Substitutions in a nanobody designed against bacterial ammonia monooxygenase

The target was a bacterial ammonia monooxygenase, possibly a single domain of it. Its site consisted mostly of strands, with adjoining loops, and offered backbone groups alongside aromatic, aliphatic and charged side chains. All structures and binding effects described here were computed, and none was measured.

Target sequence: MPKFSAVELSKIEDRKGMAFQCPGCGCAHFVQINPKFSPCWQFNGDVERPTVSPSILVKTRWADEHKVCHSFVKDGQIQFLGDCTHALAGKTVEIPDWED

Starting nanobody sequence: DVQLVESGGGLVQPGGSLRLSCAASGFTFRLFIMGWFRQAPGKEREFIGAITYYGGYRFYAVSVKGRFTISRDNSKNTLYLQMNSLRPEDTAVYYCAAGLQLAGSEENLRYWGQGTLVTVSS

Predicted complex (target, then binder):
């Protein structure tokens, strides 16, 4: 079952990339792989055992809450760094299968 | 093209309830963080609440926590705000917004609706 799904953020901008369900923060993350846009990640093309480079850093700020999700994605697993603000900080887990 | 269209605003008495809807089109709704904001005349836009992909997390401003409930129906591409125990200070134009958690940068809301007016007055 694929873990990464090809997605288009906007047909107007023709902005396409890969998305996955992050088990740490419970949100879908978008990873830009089109070098026309910045930032851009290298992706091994394997939607079942994805590897991307470099690390993924997502920061979210809502009202008084600051959330950080910082990880490496390698061979279908996600390794969360210690600066994550969620419960999986410092842990490595399987990326869940994409629900579509 | 991307559209966010709010509805359900109106005049309501203090203590009353109102349910706002936001119909979305032109983007993959289920992938977006959806949020509600409001702006009273002469004031800055205020964050009300946000709900993540599949509704895994809900966030609320302190001013509305316990009174407002945000929800979404991904099959209908619709975001909702249930507002209970309304007060005159809740009077504002309410906007829905959509954003995505973009790796490598802070999340920014990319799309905004035109707003729906909520007036709480006796």
């Amino acid at each position: 079952m694929p873990k990464f799904s090809a997605v288009e953020l906007s047909k107007i901008e023709d902005r396409k990339g890969m998305a996955f369900q992050c088990p740490g923060c419970g949100c879908a993350h978008f990873v830009q792989i089109n070098p026309k846009f910045s930032p851009c990640w290298q992706f091994n093309g394997d939607v079942e055992r994805p590897t991307v480079s470099p690390s993924i850093l997502v920061k979210t700020r809502w009202a008084d809450e600051h959330k950080v999700c910082h990880s490496f994605v390698k061979d279908g697993q996600i390794q969360f760094l210690g600066d994550c603000t969620h419960a999986l900080a410092g842990k490595t887990v399987e990326i869940p299968d994409w629900e579509d | 093209d991307v559209q966010l269209v709010e509805s359900g605003g109106g005049l309501v008495q203090p203590g009353g309830s109102l349910r706002l809807s936001c119909a979305a089109s032109g983007f993959t709704f289920r992938l977006f963080i959806m949020g509600w904001f409001r702006q009273a005349p002469g004031k800055e836009r205020e964050f009300i609440g946000a709900i993540t992909y599949y509704g895994g997390y809900r966030f609320y401003a302190v001013s509305v926590k316990g009174r407002f409930t945000i929800s979404r129906d991904n099959s209908k591409n619709t975001l909702y705000l249930q507002m209970n125990s309304l007060r005159p200070e809740d009077t504002a134009v309410y906007y829905c917004a959509a954003g995505l958690q973009l790796a490598g940068s802070e999340e920014n809301l990319r799309y905004w609706g035109q707003g729906t007016l909520v007036t709480v007055s006796s």

Numbering is sequential along each chain, and residues belong to the nanobody unless marked as the target's. In the starting model, CDR3 formed backbone hydrogen bonds with target F30 and L57, while I33, F47 and A50 gathered around target W62. Each variant was compared with its parent, the best design up to that point.

1. Y57->V in CDR2 was predicted to be harmless. The tyrosine had only grazed target C25 and G26, and valine made no lasting contact, so there was probably little to lose. With no advantage either, the variant was set aside.

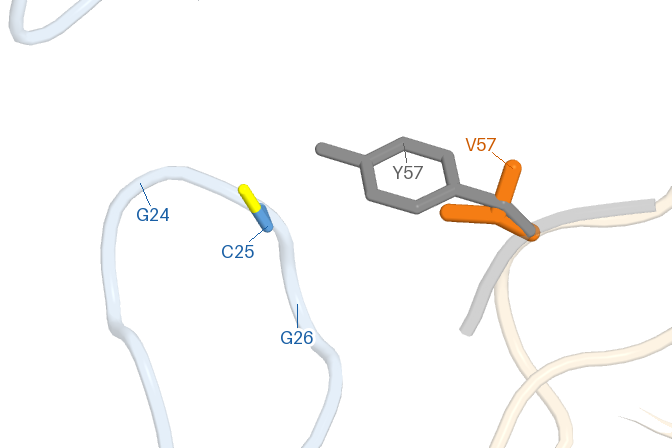
Y57->V is shown near target G24, C25 and G26, with the old side chain gray, the new one orange and target residues blue. Here and below, any dashes link polar atoms that lie close in one sampled model; the text counts only contacts that most of the models share.

2. Q101->W in CDR3 left predicted affinity about the same and was not kept. Glutamine had hydrogen-bonded to target H29, T60 and the backbone of target F30. Tryptophan gave up those bonds but lay against target C27, V58 and T60, where its broad ring may have compensated.

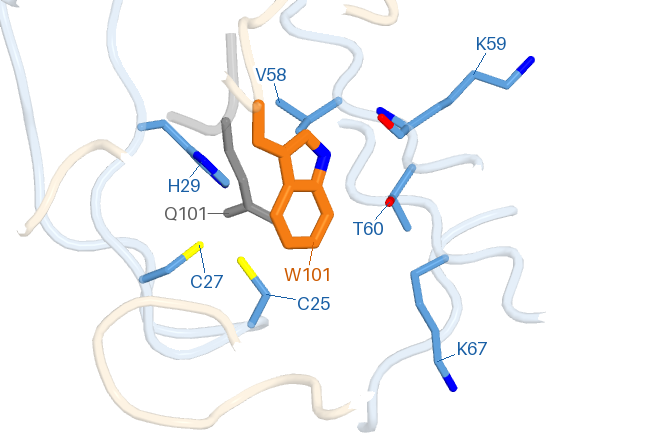
Q101->W is shown among target C27, H29, V58 and T60.

3. R110->W in CDR3 was predicted to be helpful, and this variant became the parent. Arginine had formed a salt bridge with target E13 but also sat near the positive charge of target R15. Tryptophan found no consistent partner in this model, so the benefit may have come from relieving repulsion, or from new contacts between R30 and target W98 and E99.

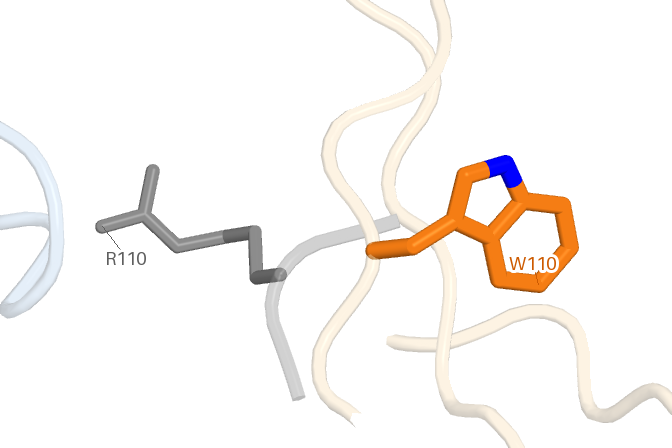
R110->W is shown with the old binder laid onto the new pose and no target residue near enough to draw.

4. G55->L in CDR2 gave a far better predicted binder and was carried forward. Glycine had made no stable contact, whereas leucine rested against target G26 and formed a backbone-to-backbone hydrogen bond with it. T52 also gained contact with that residue. Leucine is less flexible than glycine and may have held CDR2 in a shape suited to this pairing.

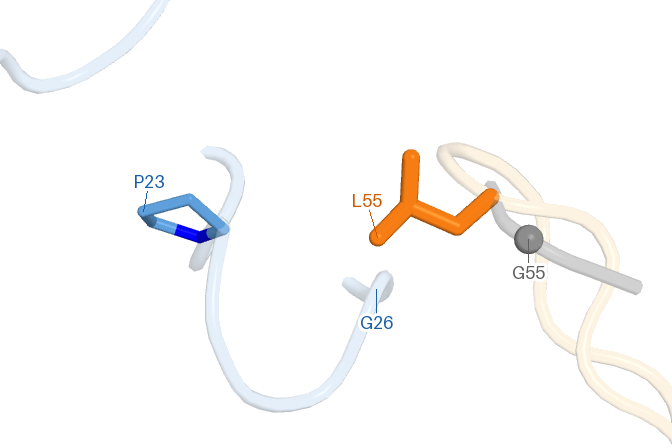
G55->L is shown beside target P23 and G26.

5. A103->K in CDR3 was predicted to destabilize the complex and was dropped. Alanine had fitted against target V31 and W41 while its backbone bonded to target F30. Lysine reached target P39 and S55, but positions 101 and 103 both lost their backbone bonds to target F30. Accommodating the long side chain probably displaced the loop.

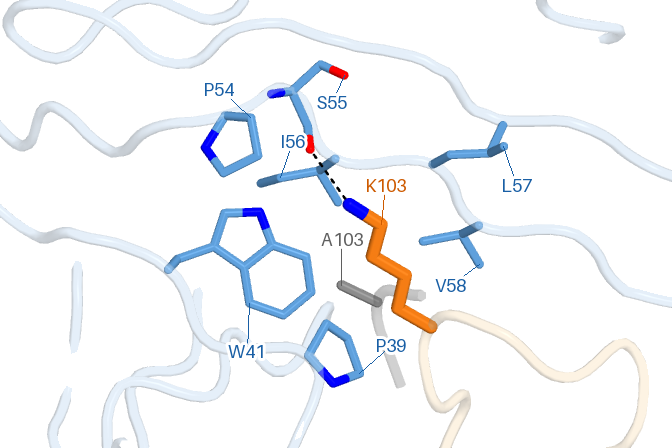
A103->K is shown with target P39, W41, S55 and I56.

6. R30->T in CDR1 was predicted to be tolerated, without improving on the parent. Threonine lost arginine's salt bridge with target E99 and its contacts with target W98. It preserved the backbone hydrogen bond to target Q21 and added contact with target D100, suggesting that the salt bridge was dispensable.

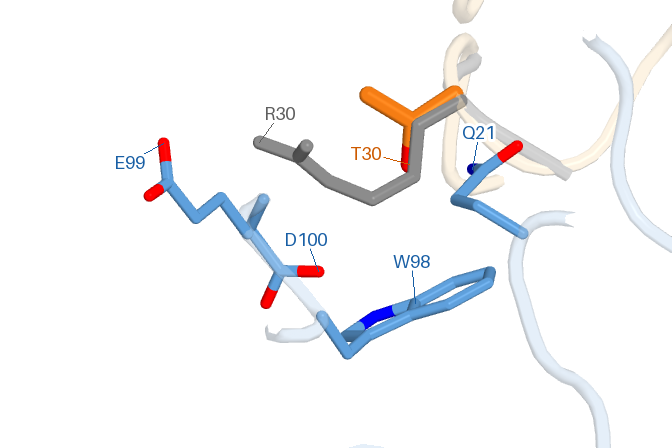
R30->T is shown near target Q21, W98, E99 and D100.

7. With L31->D in CDR1, predicted affinity was lower, so leucine stayed. It had touched target V7 and W98, and aspartate retained only the latter. R30 also lost its hydrogen bond to the backbone of target W98. A carboxylate is costly to remove from water and probably suited this nonpolar patch poorly.

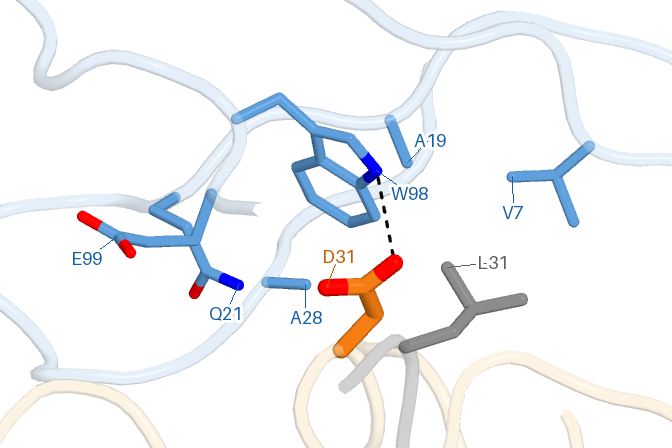
L31->D is shown with target V7, A19, Q21 and W98.

8. A103->T produced a poorer predicted binder and was not retained. Threonine contacted target W41, I56 and V58, but the backbone bonds from positions 101 and 103 to target F30 disappeared, as they had with lysine. Even a modest increase in size seemed enough to disturb the close approach of the backbones.

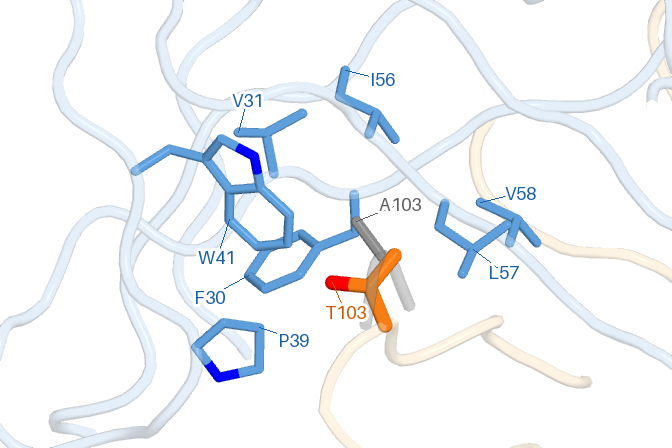
A103->T is shown among target F30, V31, W41, I56 and V58.

9. L100->D in CDR3 was predicted to be very damaging and was discarded. Leucine had lain against target L9 and F30, while aspartate held no steady contact. Hydrogen bonds from R30 to target Q21 and from Q101 to target H29 vanished too, suggesting that this hydrophobic anchor supported the surrounding interface.

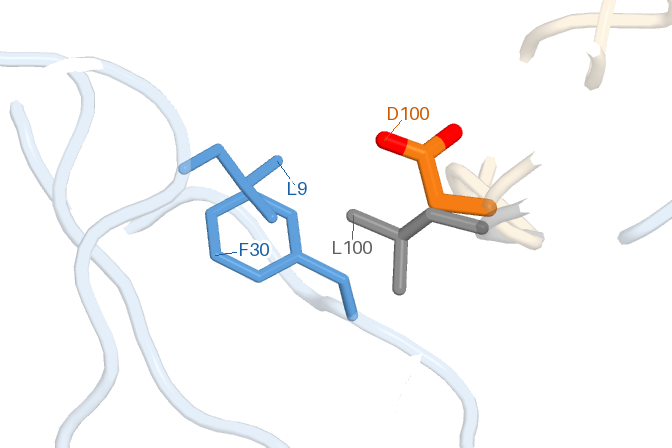
L100->D is shown beside target L9 and F30.

10. T52->R in CDR2 lowered predicted affinity sharply, and the parent stood. Threonine had hydrogen-bonded to the backbone of target G26, whereas arginine bonded to that of target C25. L55 lost its backbone bond to target G26, and L31 parted from target V7 and W98. Arginine was probably too long to preserve the original fit.

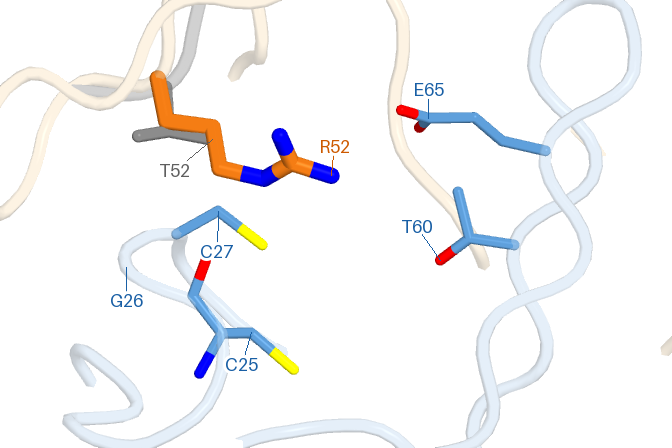
T52->R is shown with target C25, G26, C27, T60 and E65.

11. S105->R in CDR3 was predicted to be neutral and was not adopted. Serine had only brushed target K59, and arginine lay near target R15. The like charges brought no evident penalty, and the contacts did not explain why.

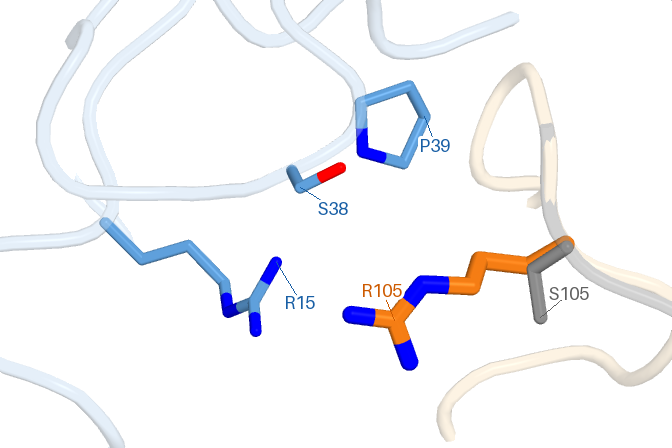
S105->R is shown near target R15, S38 and P39.

12. R30->L was predicted to be harmful, so arginine remained. Leucine kept the backbone bond to target Q21 and touched target W98 and D100, but lost the salt bridge to target E99 and the hydrogen bond to target W98. Threonine had lost those same bonds without harm, so their absence alone could not account for the result.

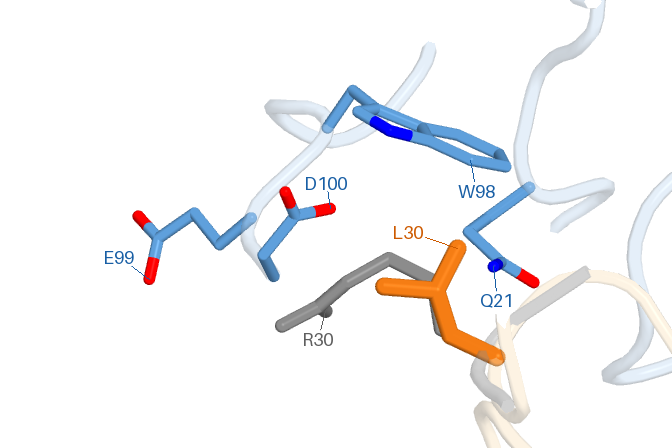
R30->L is shown with target Q21, W98, E99 and D100.

13. L109->E in CDR3 was predicted to stabilize the complex, and it joined W110 and L55 in the new parent. Leucine had made only glancing contact with target L9, whereas glutamate formed a salt bridge with target R15. S105 also gained a backbone bond with target K59. An underused hydrophobic side chain had apparently been exchanged for a complementary charge.

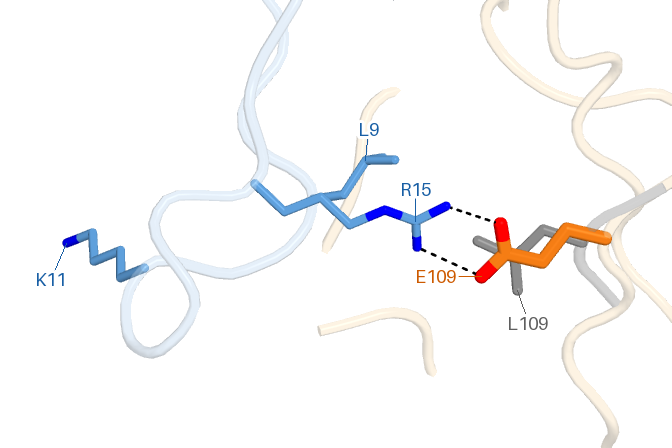
L109->E is shown beside target L9, K11 and R15.

14. T52->R, repeated in the new parent, was again predicted to be very harmful and was rejected. The hydrogen bond once more moved from target G26 to target C25, and L55 lost its backbone pairing with target G26. The recurrence strengthened the inference that a compact residue here let CDR2 sit closely on the target.

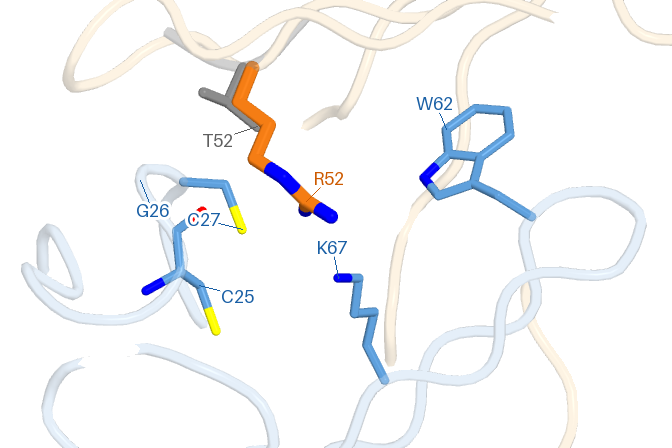
T52->R is shown with target C25, G26, C27, W62 and K67.

15. After F59->Q in CDR2, predicted affinity was essentially unchanged, and phenylalanine was kept. Glutamine maintained contact with target W62 and added hydrogen bonds to target E65 and K67, while W110 lost a contact it had by then acquired with target W62. New polar bonds replace bonds to water, which may explain why they brought no net gain.

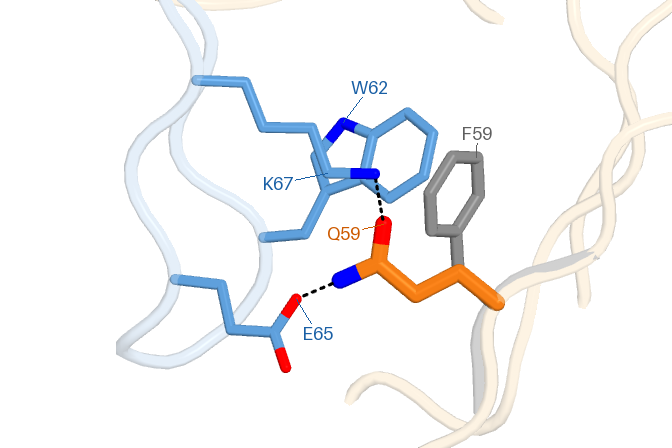
F59->Q is shown near target W62, E65 and K67.

16. I33->K in CDR1 made a much poorer predicted binder and went no further. Isoleucine had spanned target C27 and W62, but lysine touched only the latter. CDR3 also lost interactions with target H29, F30 and K59. Placing a charge in this nonpolar space probably unsettled the neighboring loop.

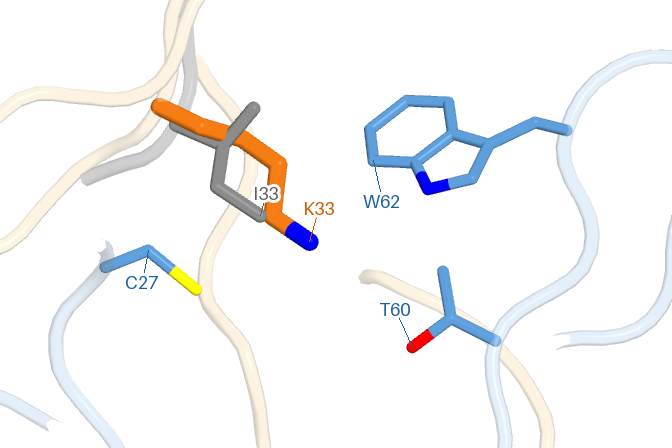
I33->K is shown among target C27, T60 and W62.

17. Y54->I in CDR2 was predicted to destabilize the complex greatly, so tyrosine was retained. Isoleucine preserved the contacts with target Q21 and G26, including the backbone bond, but did not reach target P96. Y57 also lost contact with target G26. Aromatic rings stack well against proline, and losing that pairing may have contributed to the large effect.

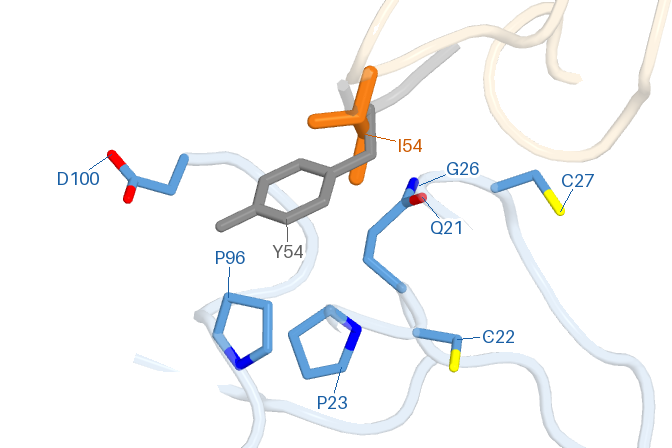
Y54->I is shown with target Q21, G26 and P96.

18. T28->L in CDR1 was predicted to be harmless but did not replace the parent. Threonine had scarcely reached target W98, and leucine made no persistent contact, as would be expected at the edge of an interface.

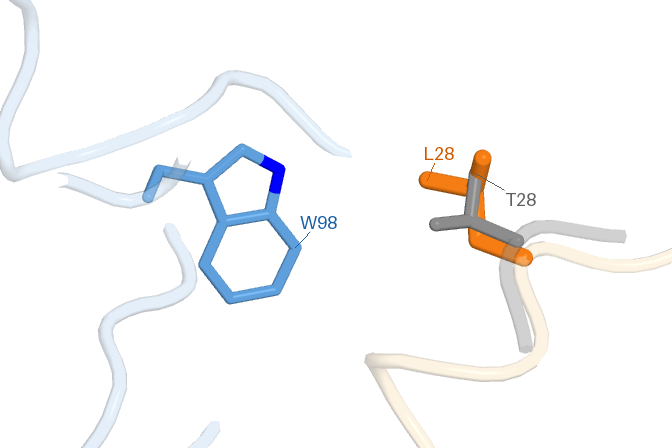
T28->L is shown beside target W98.

The best design overall was variant 13, which combined G55->L, L109->E and R110->W. It was a far better predicted binder than the starting nanobody, and its interface was modelled with confidence.

Final nanobody sequence: DVQLVESGGGLVQPGGSLRLSCAASGFTFRLFIMGWFRQAPGKEREFIGAITYYLGYRFYAVSVKGRFTISRDNSKNTLYLQMNSLRPEDTAVYYCAAGLQLAGSEENEWYWGQGTLVTVSS

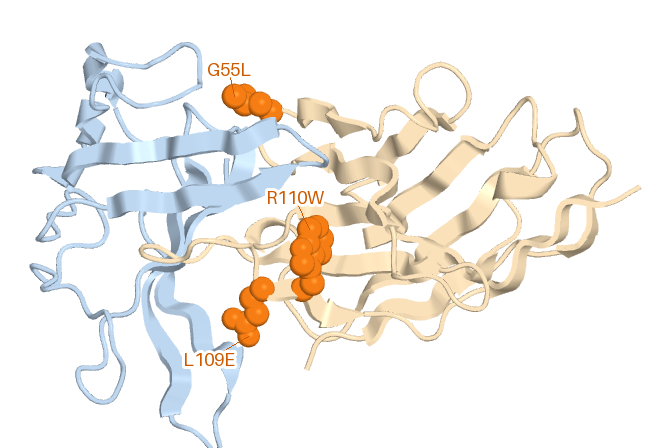
The whole final complex is shown with the target pale blue, the nanobody pale orange and the side chains that differ from the start as orange spheres.

Against this target, the predictions favored close backbone pairing supported by nonpolar side chains. In CDR2, that meant compact T52, aromatic Y54 and leucine rather than glycine at 55, all bonded to the backbone of target G26. In CDR3, it meant a small A103 within the stretch that paired with target F30, L57 and K59. Hydrophobic residues were preferred at 31, against target V7, at 33, against target C27 and W62, and at 100, against target L9 and F30. Near target R15, the predictions favored glutamate at 109 and tryptophan over arginine at 110.

Positions 28, 57, 59, 101 and 105 each tolerated the one substitution tried, and position 30 accepted threonine but not leucine. The predictions argued against charged residues at 31, 33 and 100, larger side chains at 52 and 103, and loss of the aromatic ring at 54.